Biochemist: The target is a peptidase A2 domain-containing protein from Paenibacillus, possibly just one domain of it: MKLNMIYGLPFVDAVFSHRGKEITVSNVLIDTGSATTLLSAEIALELGLEPELTDTIQTMRGVGGKEFVYEKNLDKLTLDSASILEYTIQIGDMDYGIHINAIIGTDFLTNAKIVVDLSELEIYVKVK

The starting binder is a nanobody: EVQLVESGGGLVQAGGSLRLSCVASGITSSGHTMAWYRQPPGNERDWVATISGRYTKYADSVKGRFTVSRDNAKNTLYLQMNSLEPEDTATYYCWDFRYNIWGQGTLVTVSS

Predicted starting complex, target first:
């Protein structure tokens, strides 16, 4: 899968699936500096992943101070040829001053055995 | 300090309409996630509607009767409630998820 380099940052498309709905999400940042995988609340709402009073809520420390995310169990997350079922993601407003719809962190990259090749500007699933 | 103040509640007869407002202060207007909840007398808070960016979603019990919207220039979230039923009687709360804050609530009473 080819990387789209925007402002020197690597972006891809990824497929988020929940309750029979499937959305190909563009402007997904590959972020080895994030331990968690995040989805924008706007797209999560379209998938039926709205915040609920019983949700686990976490705080994130951003440049503008403390913000909140909620956790959801997503039915499936697909990146390139890798799919992970029943995946816990964080959901927040993702207001970073640049257009980012989701962040794939090291939690997913390591679990899915993703190789990020910045020399060829691509990602792929490692084959043994 | 971020604060939310609901208004527009009151007594209305079944079949009537009300428009609730939730005015935010201490925040810059954006498309961040906000919601309406309601608490019927003697019951738990129930989800009513959520807005994030331009997307909206509704509880099945209010779908087609209620419309959530916002005016970012006025920092105000709205809930237009049409075809009100006695079961809609509740205290209505707005929730700003980004800052995890609630308003004080506004009471809606629907008489038969």

Numbering runs sequentially along each chain, with no antibody scheme. Where is the site?

Structural biologist: It spans the target's helix around Glu42 and Leu45, the loop through Pro51, a strand around Val69, and the loop bearing Asp93. All structures and binding outcomes here are predictions from modeling, not measurements.

Biochemist: What about alanine in place of the binder's Lys57, in CDR2?

Structural biologist: The starting design has no reliable pose, so the lysine has no assignable partners. The variant is expected to be a weaker binder. Its pose is also uncertain, leaving the cause open.

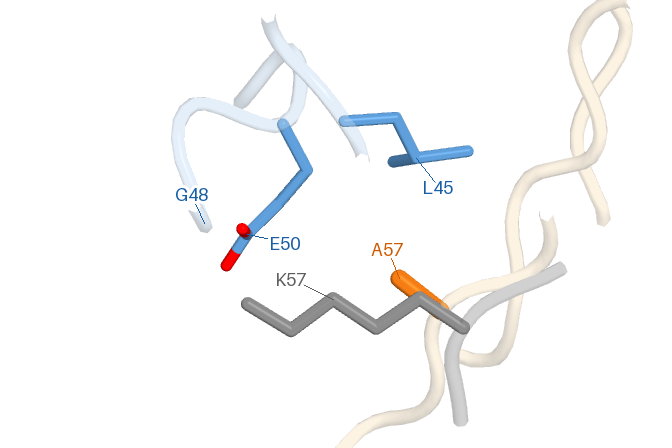
Alanine in place of Lys57 near target Leu45, Gly48 and Glu50, with the old side chain gray, the new one orange and target residues blue. Throughout, dashed lines are the polar contacts of just the one model drawn; a bond that most other predictions lack is treated as absent in the text.

Biochemist: And asparagine in place of Ser52, also in CDR2?

Structural biologist: The serine's contacts are likewise unknown. The predicted effect is negative, and the larger amide brings no dependable pose.

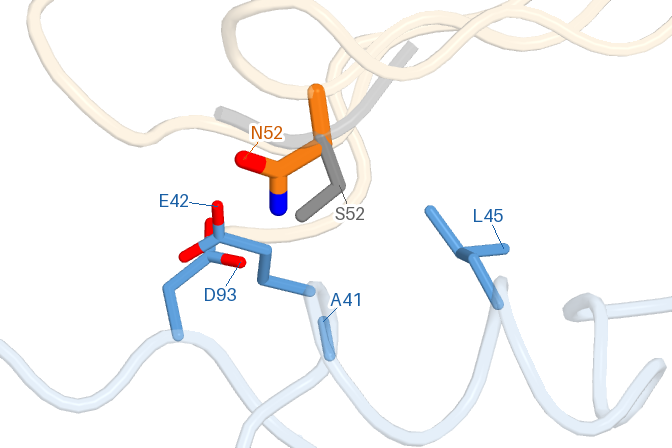
Asparagine in place of Ser52, with target Ala41, Glu42, Leu45 and Asp93.

Biochemist: Leucine in place of that serine?

Structural biologist: This too is expected to bind more weakly. A polar and a hydrophobic replacement both lose, so size may matter, though no trustworthy pose confirms it.

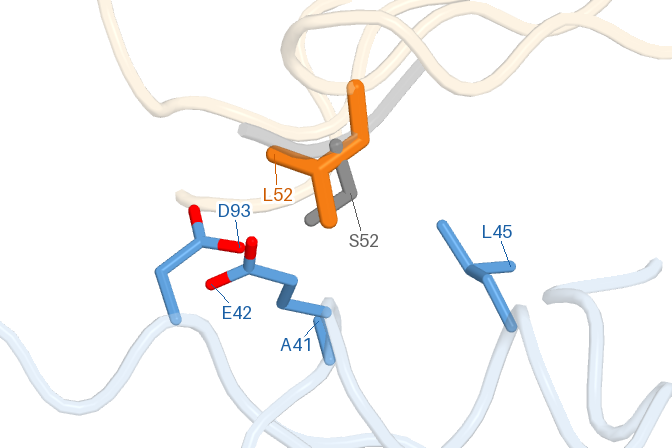
Leucine in place of Ser52, with target Ala41, Glu42, Leu45 and Asp93.

Biochemist: Take proline in place of CDR1's Thr33, with serines in place of CDR3's Arg98 and Asn100.

Structural biologist: None has established contacts in the parent sequence. Together their predicted effect is negative. The pose stays unresolved, and no single substitution can be blamed.

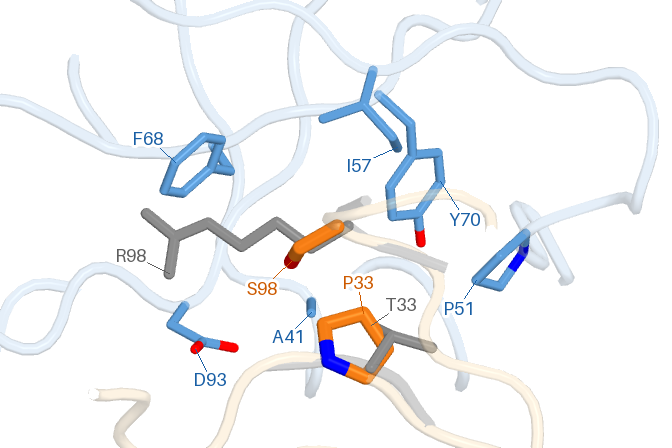
Serine in place of Arg98 and proline in place of Thr33, with the old binder laid onto the new pose by target Ala41, Phe68 and Asp93.

Biochemist: How about asparagine in place of His32, isoleucine in place of Gly53 and aspartate in place of Tyr99?

Structural biologist: These span all three CDRs, again without known partners. A weaker binder is expected, and no settled pose explains why.

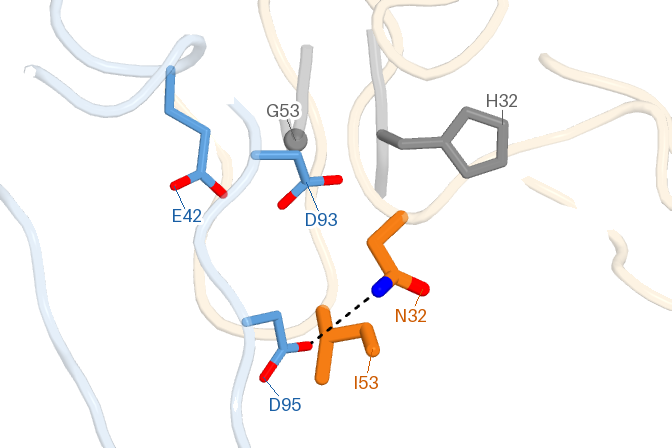
Asparagine in place of His32 and isoleucine in place of Gly53, with target Glu42, Asp93 and Asp95.

Biochemist: Tyrosine in place of Phe97, in CDR3?

Structural biologist: The phenylalanine cannot be placed reliably against the target. The predicted effect is neutral, and adding a hydroxyl leaves the pose undetermined.

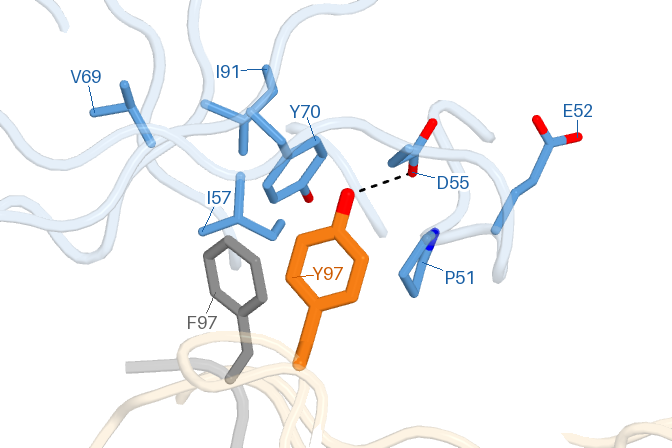
Tyrosine in place of Phe97, with target Pro51, Val69, Tyr70 and Ile91.

Biochemist: And leucine in place of Phe97?

Structural biologist: This variant is expected to be a far stronger binder and becomes the parent sequence. A defined pose emerges, with Leu97 resting against target Val69 and Tyr70. That hydrophobic patch probably accommodates a compact, branched side chain better than either aromatic ring.

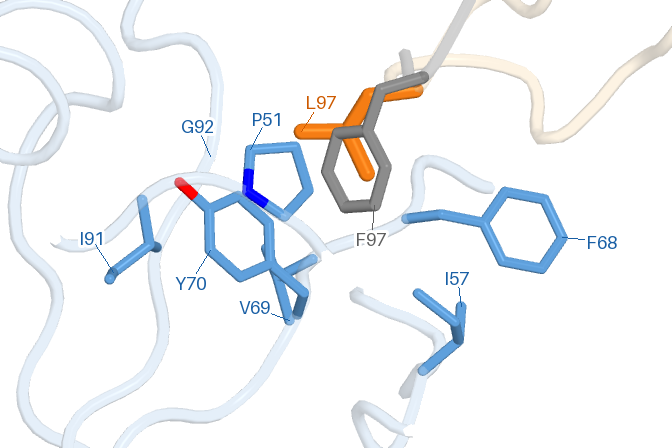
Leucine in place of Phe97, with target Val69, Tyr70 and Ile91.

Biochemist: In CDR2, consider tyrosine in place of Ile51, glutamate in place of Ser52 and lysine in place of Arg54.

Structural biologist: Ile51 grazes target Leu45, and Arg54 grazes Glu42. Ser52 lies against Ala41, Glu42 and Leu45, hydrogen bonding to the Glu42 backbone. The predicted effect is strongly negative, and the defined pose is lost. Glu52 might crowd the helix and repel Glu42, but the substitutions cannot be separated.

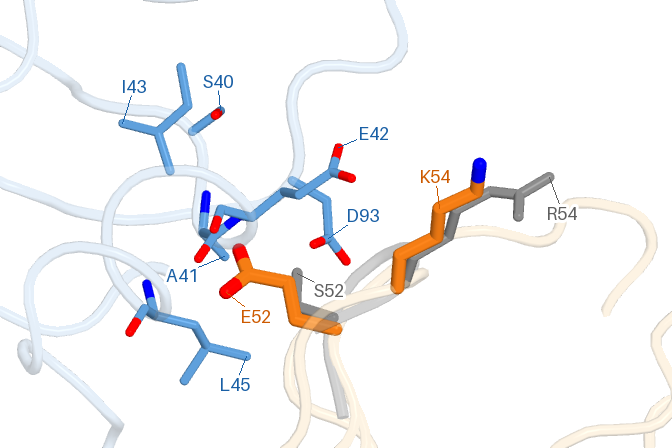
Glutamate in place of Ser52 and lysine in place of Arg54, with the variant laid onto the earlier pose by target Ala41, Glu42 and Leu45.

Biochemist: Leucine in place of the binder's Thr50?

Structural biologist: This CDR2 threonine contacts target Leu45 and Pro51. The variant is expected to be a weaker binder. Leucine keeps both and reaches Glu50, but binder Trp47 loses Glu50 and Ser52 loses Ala41. With these neighbors, the added bulk may displace other contacts.

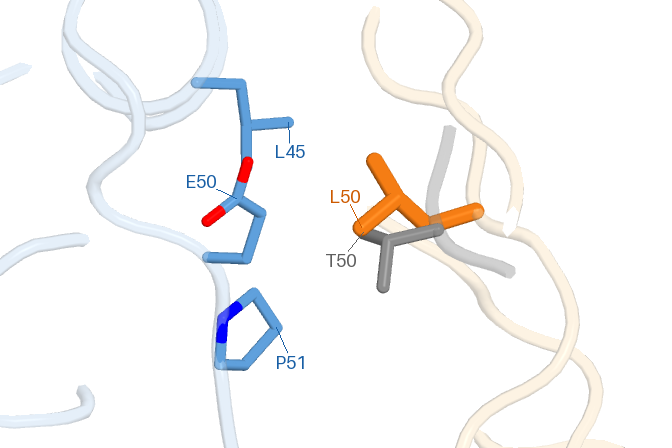
Leucine in place of Thr50, with target Leu45, Glu50 and Pro51.

Biochemist: Lysine in place of Tyr99, in CDR3?

Structural biologist: The tyrosine only skims target Lys66 and Phe68. Predicted binding is essentially unchanged. Lysine skims the same residues, suggesting a peripheral position. Elsewhere, binder His32 gains contact with target Asp93, while Arg98 loses its packing and salt bridge there.

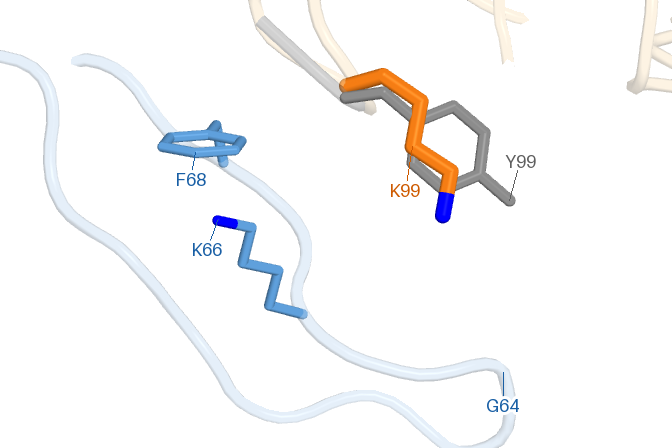
Lysine in place of Tyr99, with target Gly64, Lys66 and Phe68.

Biochemist: What does alanine in place of Ser52 do?

Structural biologist: The serine sits against target Ala41, Glu42 and Leu45, with its hydrogen bond to the Glu42 backbone. The predicted effect is positive, and the substitution joins Leu97 in the parent sequence. Alanine gives up the hydrogen bond but still meets Ala41 and Leu45. A methyl group probably suits this tight, nonpolar spot better than a hydroxyl or anything larger.

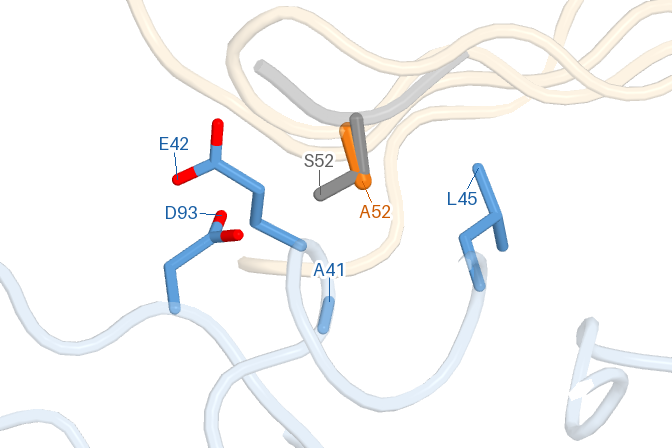
Alanine in place of Ser52, with target Ala41, Glu42, Leu45 and Asp93.

Biochemist: And glycine in place of Ala52?

Structural biologist: That removes the methyl touching target Ala41 and Leu45. A much weaker binder is expected. Glycine makes no lasting contact, binder Thr50 loses Pro51, and Arg54 loses a salt bridge to Glu42. The methyl likely fills a small gap, and glycine may also loosen the loop.

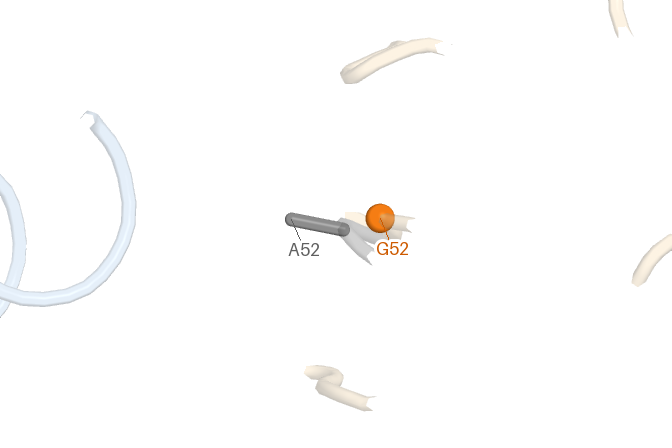
Glycine in place of Ala52, with the old binder laid onto the new pose and no target residue near enough to draw.

Biochemist: Phenylalanine in place of Tyr55, in CDR2?

Structural biologist: The tyrosine lies along target Glu42, Leu45 and Glu46 and hydrogen bonds to Glu46. The predicted effect is negligible. Phenylalanine keeps the packing without the hydrogen bond, so the hydroxyl seems dispensable. The parent sequence retains tyrosine.

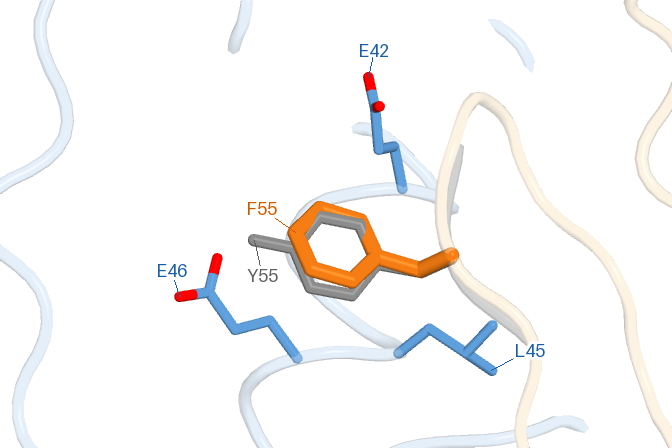
Phenylalanine in place of Tyr55, with target Glu42, Leu45 and Glu46.

Biochemist: Histidine in place of Gly31, in CDR1?

Structural biologist: The glycine just brushes target Asp93. The variant is expected to bind about as well as the parent sequence. Histidine's contact is equally marginal, presumably because it sits at the rim.

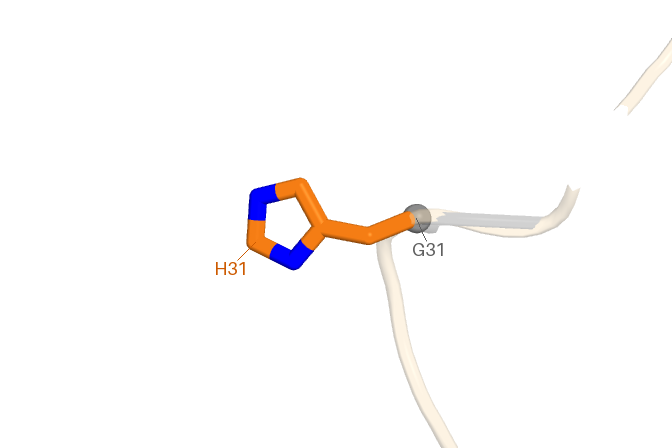
Histidine in place of Gly31, with no target residue near enough to draw.

Biochemist: Suppose we combine leucine in place of Thr50, lysine in place of Arg54 and threonine in place of Tyr55?

Structural biologist: Thr50 contacts target Leu45 and Pro51. Arg54 makes a backbone hydrogen bond and a salt bridge with Glu42, while Tyr55 covers Glu42, Leu45 and Glu46, hydrogen bonding to the latter. This variant is expected to be a stronger binder, and all three substitutions enter the parent sequence.

Leu50 adds contact with target Glu50. Lys54 keeps the backbone bond but not the salt bridge, and Thr55 retains Leu45 and a hydrogen bond to Glu46. Binder Ala52 now reaches Glu42, and Lys57 hydrogen bonds to the Leu45 backbone. Leu50 alone was unfavorable earlier, so smaller neighbors at 52 and 55 may let the loop settle differently, but no one substitution earns the credit.

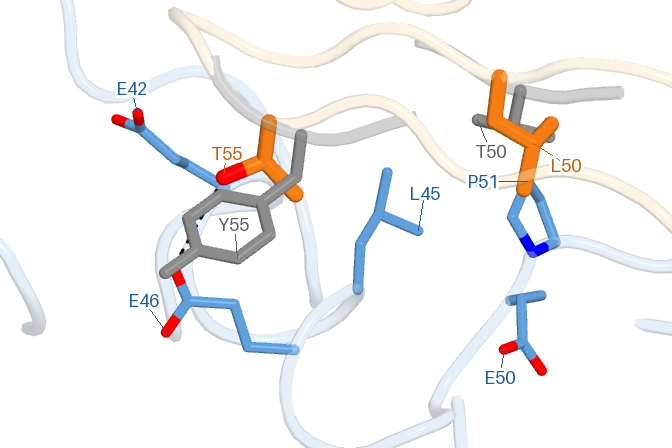
Threonine in place of Tyr55 and leucine in place of Thr50, with target Glu42, Leu45, Glu46, Glu50 and Pro51.

Biochemist: What about alanine in place of Lys57 in this parent sequence?

Structural biologist: Besides bonding to the target's Leu45 backbone, the lysine lies against Glu50 and forms a salt bridge with it. The predicted effect is negative. Alanine scarcely reaches Glu50, so lysine's length and charge probably both matter.

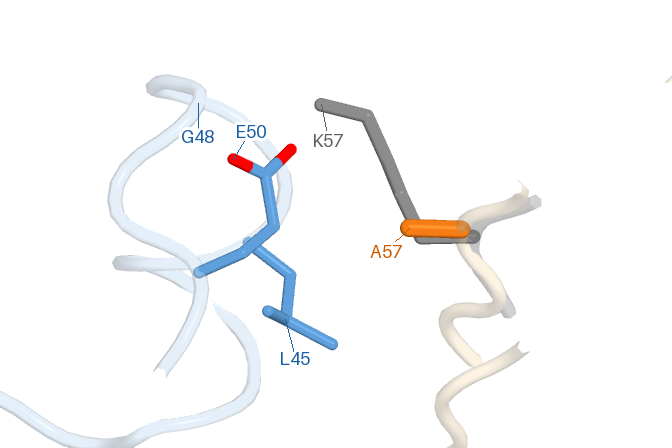
Alanine in place of Lys57, with target Leu45, Gly48 and Glu50.

Biochemist: Which design is best overall?

Structural biologist: The one carrying Leu50, Ala52, Lys54, Thr55 and Leu97, which has a confidently modeled interface and is expected to bind far more strongly than the start: EVQLVESGGGLVQAGGSLRLSCVASGITSSGHTMAWYRQPPGNERDWVALIAGKTTKYADSVKGRFTVSRDNAKNTLYLQMNSLEPEDTATYYCWDLRYNIWGQGTLVTVSS

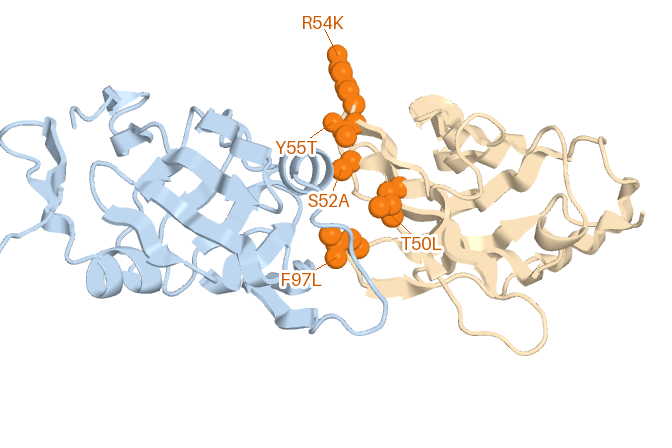
The final complex, with the target pale blue, the binder pale orange and side chains that differ from the start as orange spheres.

Biochemist: So what does this target want from a binder?

Structural biologist: The predictions favor leucine at binder position 97 against target Val69 and Tyr70, alanine at 52 against the helix, and lysine at 57 beside Glu50. Leu50, Lys54 and Thr55 are favored as a set.

In the model, binder Thr33 hydrogen bonds to Asp93, and Arg98 forms salt bridges with Asp93 and Asp95, while Tyr37, Arg45, Trp47, Trp95 and Trp102 cover the target loop from Glu50 to Leu53. None of these is varied alone. Binder positions 31 and 99 look tolerant.

The predictions argue against aromatic rings at 97, glycine or larger side chains at 52, trimming Lys57 to alanine, and introducing Leu50 without its accompanying changes.